# Side-chain replacements in a nanobody against a bacterial peptidylprolyl isomerase

Target, a bacterial peptidylprolyl isomerase: MSQVRASHILLMYKGSMRSTATRSKDEALQQITDLKSQIDSGADFADLARKHSDCPSSRSGGDLGSFGKGQMVKPFEDATYSMEVGHTSGIVETDFGYHLIQRTG

Starting nanobody binder, numbered sequentially: EVKLVESGGGLVQPGGSLRLSCAASGSISRFDLDGWYRQTPGKQRDLVADIDTSGSTEYGDSVKGRFTISRDNTKNTVYLQMNSLKPEDTAVYYCYGAKNYVIYYWGQGTQVTVSS

Folding the sequences together gives this model.
Amino acid sequence: MSQVRASHILLMYKGSMRSTATRSKDEALQQITDLKSQIDSGADFADLARKHSDCPSSRSGGDLGSFGKGQMVKPFEDATYSMEVGHTSGIVETDFGYHLIQRTG
Amino acid sequence: EVKLVESGGGLVQPGGSLRLSCAASGSISRFDLDGWYRQTPGKQRDLVADIDTSGSTEYGDSVKGRFTISRDNTKNTVYLQMNSLKPEDTAVYYCYGAKNYVIYYWGQGTQVTVSS
Repeated sequence: MSQVRASHILLMYKGSMRSTATRSKDEALQQITDLKSQIDSGADFADLARKHSDCPSSRSGGDLGSFGKGQMVKPFEDATYSMEVGHTSGIVETDFGYHLIQRTG
Repeated sequence: EVKLVESGGGLVQPGGSLRLSCAASGSISRFDLDGWYRQTPGKQRDLVADIDTSGSTEYGDSVKGRFTISRDNTKNTVYLQMNSLKPEDTAVYYCYGAKNYVIYYWGQGTQVTVSS
């Protein structure tokens, strides 16, 4: 049962779980897709998380620390464990909105 | 380190009531959500109720109007008042805290059995 470490960017949308965001779901998808493109072109994940993420972890560049199996919502967990360290996921949807996940350990 | 301990489960007749408690070591204010899931054998865990730092609550459809979640920050404890219990409420009830929405800390679970 190995632990992993990850950072994420979360974009919430109107109607997603616990959201106060005003953007639509389609707007959130477009924006998270754009952020993925920027990361793939060399933009700093932590900087984008500080600027754009709706999660409290934005203050720490999206850092979530270390955690084990059973500690994450399922789509997030599956994406994180399937990646190599240093990689950034495709777009992951949870009840909270759209995520990009970078595995950092 | 965060540790969550449930109490208050047991056997109760249909129509009865139970109050579950979930005590956290550390500050409850460190979680963005606190709440309860339940699990019946062979099924996935279902949301029962949760409460955020502002006091906003959310309930699973099958328990609305019968269950009430509340929080006592002075005791680092979250409560689930369960009224008008039905046999289909029989499950293991897990308290949880969620940090950054996506990182969950779980208690070990407490059995609630509703049987005549």

All structures and binding effects described here came from computation, not measurement.

## 1. D52N+K99E

The binder's Asp52, in CDR2, formed a salt bridge with the target's Arg18, while Lys99 in CDR3 made no steady contact. The D52N+K99E mutant was predicted to lose much of its affinity.

No reliable pose emerged. Neutralizing a partner of Arg18 or reversing a charge in CDR3 could have been responsible. The starting design remained the parent, the basis for further replacements.

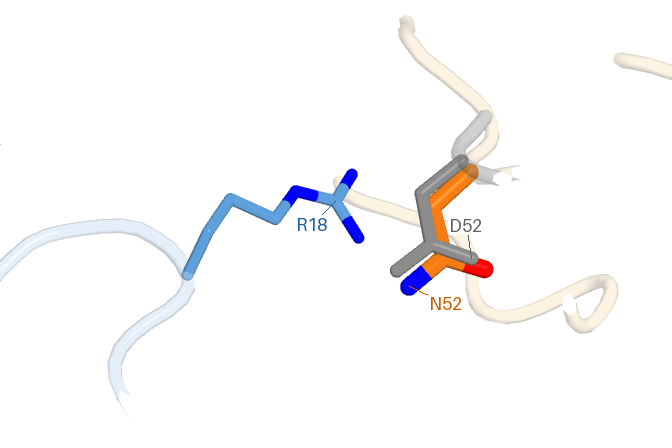
D52N laid onto the parent's pose near target Arg18, with the old side chain gray, the new one orange and target residues blue. In every panel, a dashed line is a polar contact in that particular model; the text counts only contacts that most of the models share.

## 2. E58Y+A98L+Y101W

The binder's Glu58 (CDR2) lay against target Arg18. In CDR3, Ala98 had no steady partner, and Tyr101 rested on target Met12, Pro56 and Phe96. Upon these replacements, the complex was predicted to form more readily.

Trp101 left Pro56 but spread across the target's Leu10, Met12, Arg18, Cys55 and Phe96. Leu98 also reached Phe96, whereas Tyr58 only grazed Arg18. Nearby, the binder's Val102 exchanged target His8 for Met72. The larger nonpolar side chains probably covered this hydrophobic surface better, although their contributions were not separated. This mutant became the parent.

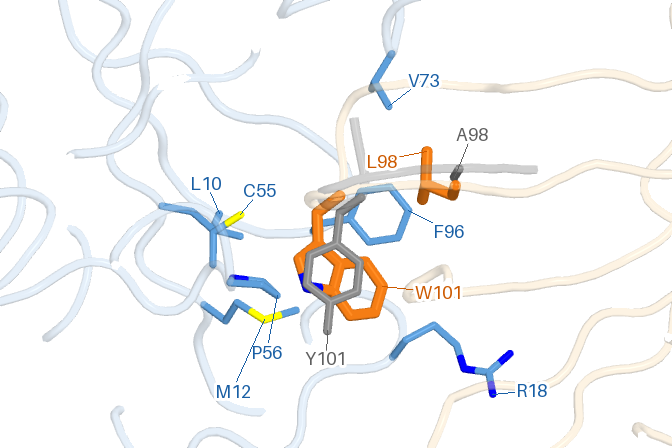
Y101W and A98L with target residues including Leu10, Met12, Arg18, Cys55 and Phe96.

## 3. L33V+S56N+Y104F

The binder's Leu33 (CDR1) touched target Arg18 and Phe96, and Ser56 (CDR2) had a backbone hydrogen bond with Arg18. Tyr104 (CDR3) lay on target Val73 and paired backbone to backbone with Gln71. With the three replacements, predicted affinity worsened.

Asn56 and Phe104 preserved their predecessors' contacts, but Val33 lost Phe96 and scarcely reached Arg18. The shorter side chain at 33 was therefore the likeliest cause. The parent was kept.

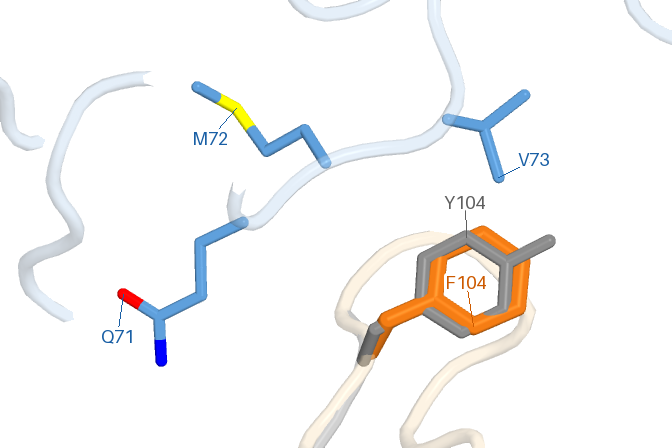
Y104F beside target Gln71, Met72 and Val73.

## 4. L98A+K99E+I103L

In the binder's CDR3, Leu98 touched target Phe96, Lys99 had no steady partner, and Ile103 touched target Phe67. With L98A+K99E+I103L in place, the binder was predicted to fall far short of the parent.

The complex could not be modelled with confidence. Ala98 had been compatible with a pose in the starting design, so suspicion fell more on K99E, shared with mutant 1, though it was never tested alone. None of the replacements was retained.

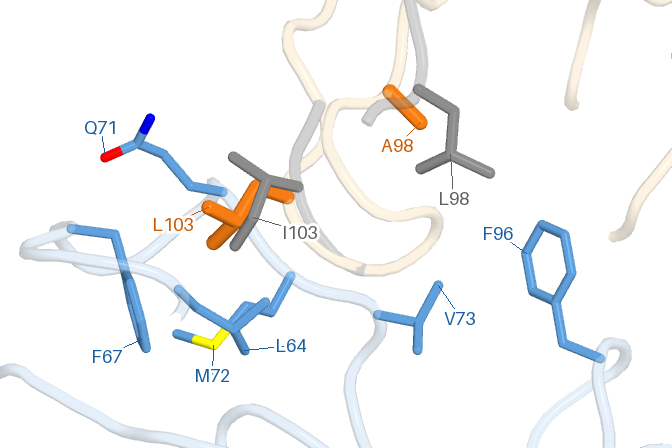
I103L and L98A with target residues including Leu64, Phe67 and Phe96.

## 5. D34V+I103R

The binder's Asp34 (CDR1) made no steady contact, and Ile103 lay against target Phe67. The D34V+I103R mutant gained predicted affinity.

Arg103 hydrogen-bonded to the backbone of target Ser66 and lay along Met72, while the binder's Val102 regained target His8. Arginine plausibly suited this spot because its long stem can cover nonpolar surface while its tip donates hydrogen bonds. Val34 had no steady contact either, but might have helped indirectly. Both replacements entered the new parent.

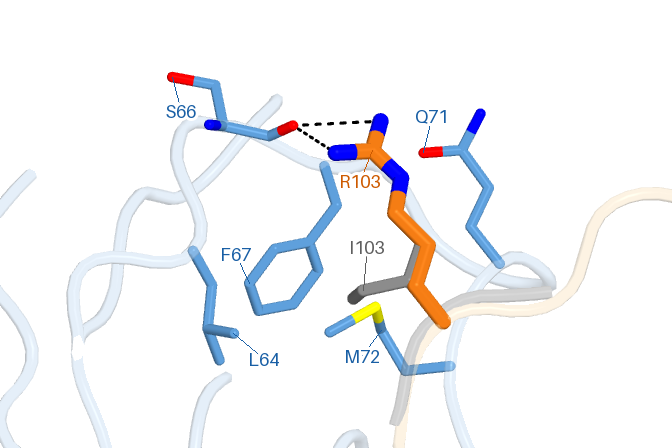
I103R near target Leu64, Ser66, Phe67, Gln71 and Met72.

## 6. T57G+V102I

The binder's Thr57 (CDR2) only brushed target Arg18. Val102 (CDR3) sat among target His8, Leu64, Met72 and Phe76, and its backbone paired with that of Val73. Upon T57G+V102I, the complex was predicted to form far less readily.

Ile102 kept the backbone bond and added packing on Val73, but lost His8. Gly57 made no steady contact, and the bonds from binder Asp52 and Ser56 to Arg18 disappeared. The extra carbon may have overfilled a snug pocket, or glycine may have loosened CDR2. The parent stood.

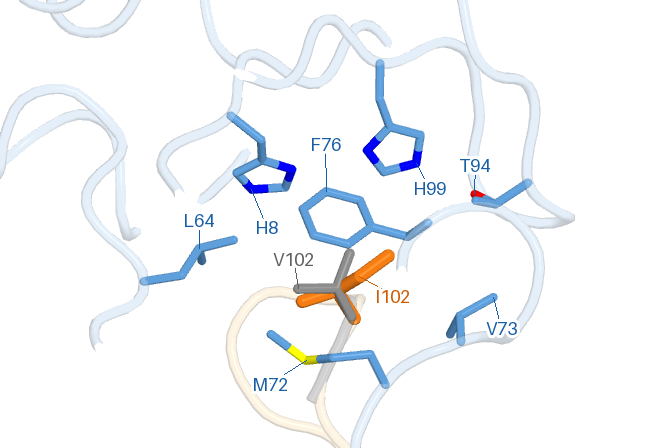
V102I among target residues including His8, Leu64, Met72, Val73 and Phe76.

## 7. L33Q+S56Y+Y104W

The binder's Leu33 and Ser56 both engaged target Arg18, while Tyr104 covered target Met72 and Val73 and paired with the Gln71 backbone. After these replacements, affinity was computed to be lower.

Trp104 reproduced the tyrosine's contacts and Gln33 still touched Arg18, but Tyr56 lost contact and the salt bridge from binder Asp52 broke. A poorer fit around Arg18 was a possible explanation. The mutant was set aside.

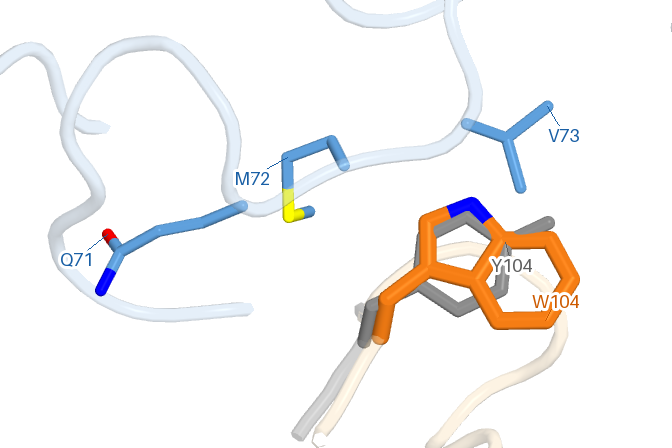
Y104W beside target Gln71, Met72 and Val73.

## 8. D32E+I51L+Y104S

The binder's Asp32 (CDR1) touched target Pro56, Ile51 (CDR2) skimmed Arg18, and Tyr104 covered Met72 and Val73. With D32E+I51L+Y104S in place, the binder roughly matched the parent in the prediction.

Glu32 and Leu51 behaved like their predecessors. Ser104 gave up the packing but kept the backbone bond to target Gln71, and the binder's Val102 now leaned on Val73. The ring at 104 thus appeared dispensable. The parent was unchanged.

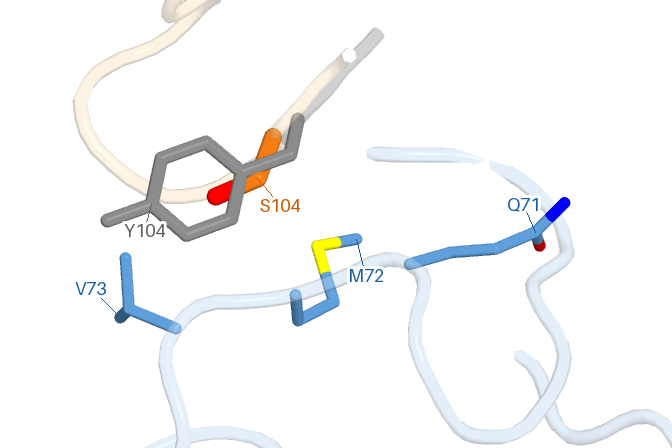
Y104S beside target Gln71, Met72 and Val73.

## 9. D50A+S56R+Y104S

In the binder's CDR2, Asp50 formed a salt bridge with target Arg18 and Ser56 hydrogen-bonded to it. Tyr104 lay on target Met72 and Val73. The D50A+S56R+Y104S mutant suffered a large loss of predicted affinity.

Both bonds vanished, and Arg56 merely grazed target Thr20. Ser104 behaved as in mutant 8, which pointed to the CDR2 replacements. Removing a negative charge and adding a positive one probably made this loop inhospitable to Arg18. The parent was retained.

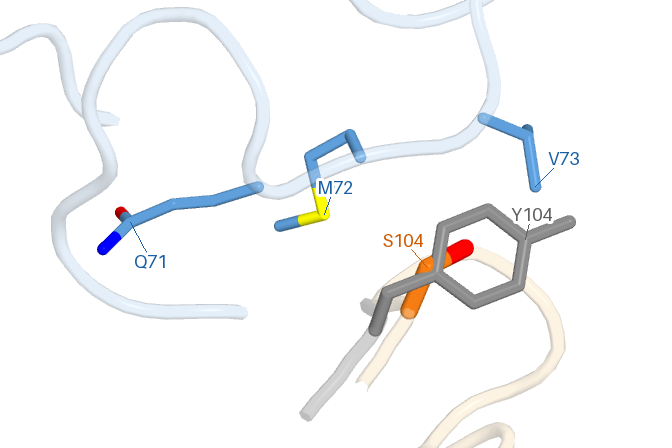
Y104S with target Gln71, Met72 and Val73.

## 10. S54R+G55D+Y58I

The binder's Ser54 and Gly55, in CDR2, had no steady partners, and Tyr58 grazed target Arg18. Upon S54R+G55D+Y58I, the complex was expected to form about as readily as before.

Arg54 brushed target Thr20, and Asp55 stayed free. Ile58 settled against Arg18, as did the binder's Asp52, and its Asp50 added a backbone hydrogen bond there. These additions brought no evident benefit, so the parent stayed.

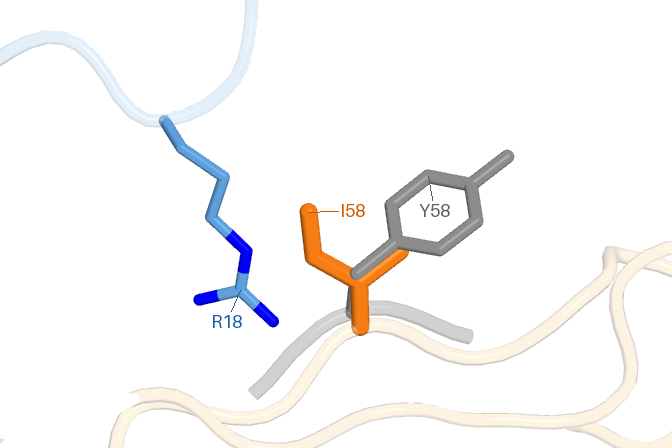
Y58I beside target Arg18.

## 11. L33N+T57Y+Y104I

The binder's Leu33 rested on target Arg18, Thr57 brushed it, and Tyr104 covered target Met72 and Val73. With these replacements, predicted affinity fell sharply.

Asn33 and Tyr57 hardly reached Arg18, and Ile104 lost Met72. The binder's Asp32 also left target Pro56, and Trp101 left Met12. Since even serine had been tolerated at 104, a disturbance starting at 33 or 57 seemed more likely. The mutant was dropped.

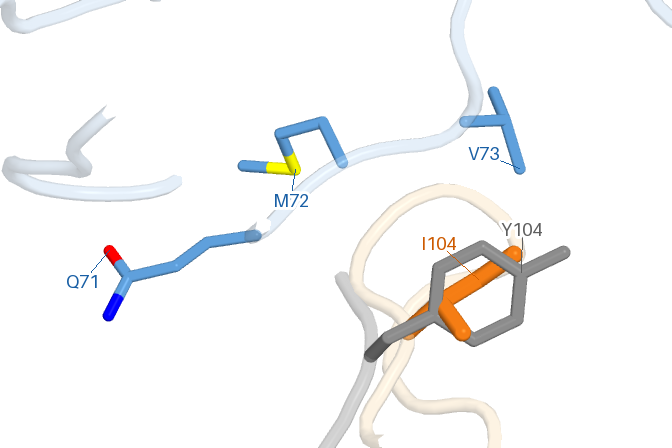
Y104I beside target Gln71, Met72 and Val73.

## 12. Y58F+K99R

The binder's Tyr58 lightly touched target Arg18, and Lys99 had no steady contact. With Y58F+K99R in place, the modelled binder performed about as well as the parent.

The contacts did not change. The hydroxyl at 58 seemed unnecessary, and arginine preserved the positive charge at 99 that glutamate had reversed. The parent was kept.

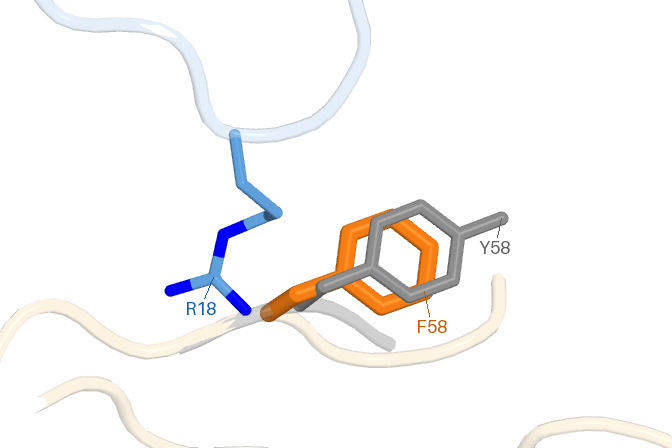
Y58F beside target Arg18.

## 13. L98F+N100M

The binder's Leu98 touched target Phe96. Asn100 (CDR3) lay against target Cys55 and Leu64 and hydrogen-bonded to the Ser57 backbone. The L98F+N100M mutant was predicted to lose a great deal of affinity.

Phe98 additionally reached target Val73, and Met100 exchanged the hydrogen bond for packing on Pro56 and Ser57. However, the binder's Trp101 lost Cys55 and its Asp32 lost Pro56. The bulkier residues may have displaced neighbors that already fitted well. Neither was carried forward.

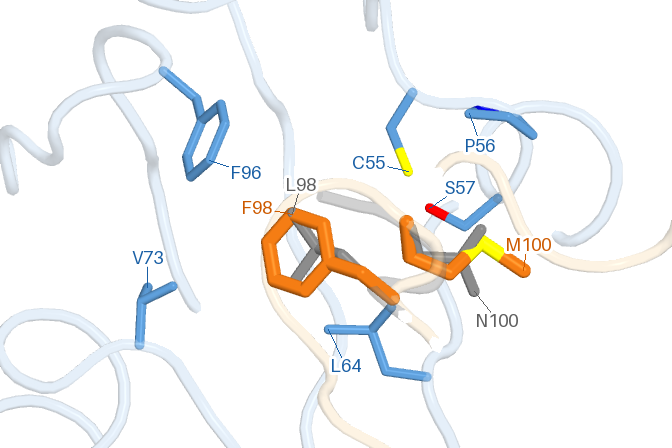
N100M and L98F with target Cys55, Pro56, Ser57, Leu64, Val73 and Phe96.

## 14. I51S+S56D+N100D

The binder's Ile51 skimmed target Arg18, Ser56 hydrogen-bonded to it, and Asn100 bonded to the backbone of target Ser57. Upon these replacements, the complex formed about as readily in the prediction.

Ser51 and Asp56 made no steady contact. Asp100 lost the hydrogen bond but stayed against target Cys55 and Leu64. Compared with Met100, this suggested that compact shape mattered more than the bond. The parent remained.

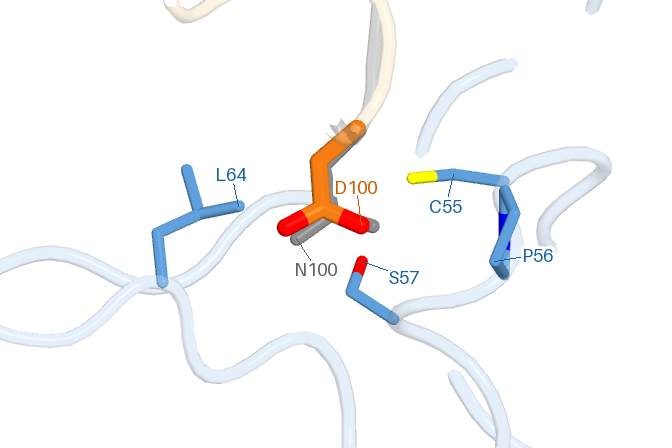
N100D near target Cys55, Pro56, Ser57 and Leu64.

## 15. D32T+I51S

The binder's Asp32 touched target Pro56, and Ile51 lay at the edge of Arg18. With D32T+I51S, predicted affinity was roughly maintained.

Thr32 kept Pro56, while Ser51 lost contact. The binder's Asp52 and Ser56 lost their bonds to Arg18, and its Arg103 gained one to target Gln71. Either the new bond compensated or the lost ones contributed little. The parent was not replaced.

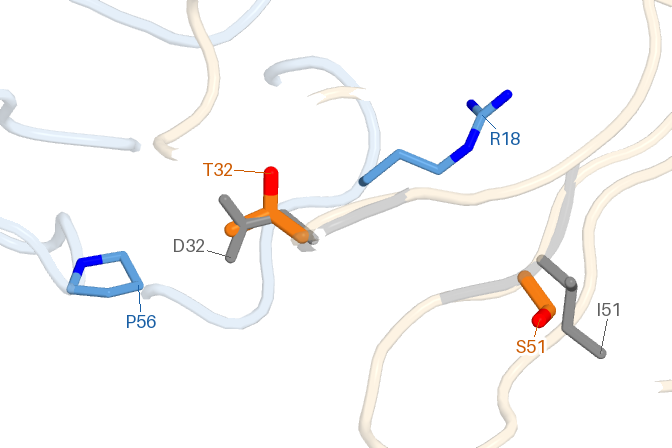
D32T and I51S with target Arg18 and Pro56.

## 16. D50W+I51W+T57F

The binder's Asp50 was salt-bridged to target Arg18, which Ile51 and Thr57 touched only lightly. With D50W+I51W+T57F in place, the binder was predicted to perform far below the parent.

No dependable pose was found. The aromatic side chains probably crowded CDR2, and the charge at 50 was gone, as in mutant 9. The parent was kept.

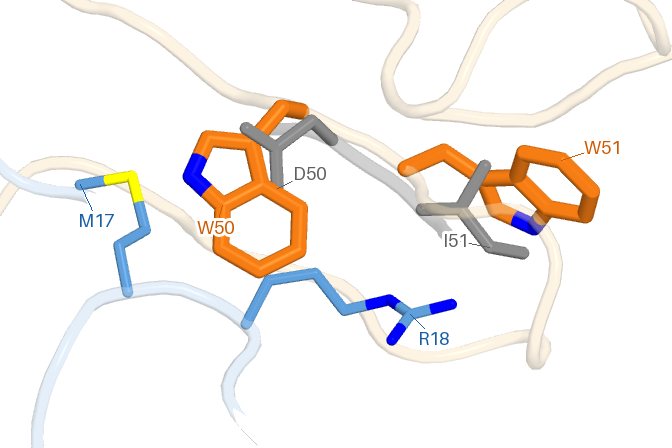
D50W and I51W near target Met17 and Arg18.

## 17. L98I+R103Q

The binder's Leu98 touched target Phe96, while Arg103 bonded to the backbone of target Ser66 and lay along Met72. The L98I+R103Q mutant lost predicted affinity.

Ile98 still touched Phe96. The shorter Gln103 bonded to the backbone of target Leu64 instead and left Met72. This suggested that arginine's reach or charge was useful, although an effect of Ile98 could not be excluded. The parent stood.

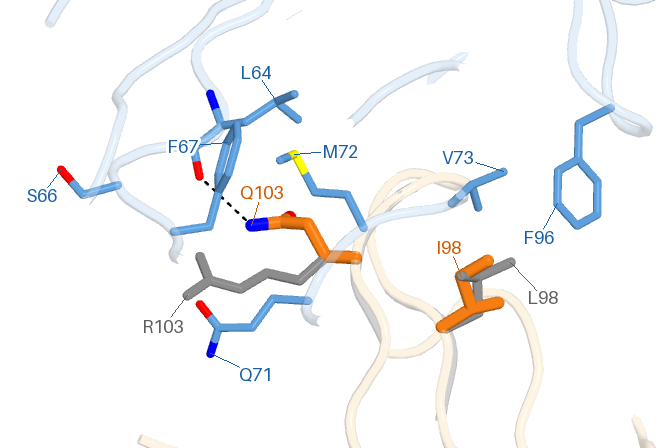
R103Q and L98I with target residues including Leu64, Ser66, Met72 and Phe96.

## What the predictions favored

The best design was mutant 5, carrying D34V+E58Y+A98L+Y101W+I103R. It had a confidently modelled interface and was predicted to bind far better than the starting nanobody.

Final sequence: EVKLVESGGGLVQPGGSLRLSCAASGSISRFDLVGWYRQTPGKQRDLVADIDTSGSTYYGDSVKGRFTISRDNTKNTVYLQMNSLKPEDTAVYYCYGLKNWVRYYWGQGTQVTVSS

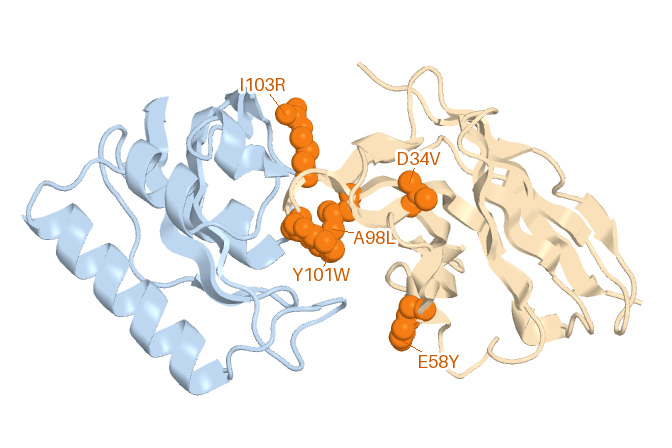
The whole final complex, with the target pale blue, the binder pale orange and side chains differing from the start as orange spheres.

The predictions favored a closely fitted CDR3. Binder Leu98 and Trp101 covered the nonpolar surface around target Phe96, a compact Asn or Asp at 100 met Cys55 and Leu64, and Val102 occupied the pocket beside His8 and Phe76. A long hydrogen-bond donor, Arg103, reached the target's Ser66 backbone. Position 104 paired with target Gln71 through its backbone and needed no ring.

Around target Arg18, the models favored Asp50 and Leu33 on the binder. Asp52 supplied another salt bridge, though one that was not always needed. Binder positions 32, 51, 54, 55 and 58 tolerated the replacements tried in mutants that matched the parent.

Because replacements came in groups, the warnings were tentative. The predictions argued against losing the acid at binder position 50, placing glutamate at 99, replacing Leu33 or Thr57, and adding bulk at 100 or 102 or beyond leucine at 98.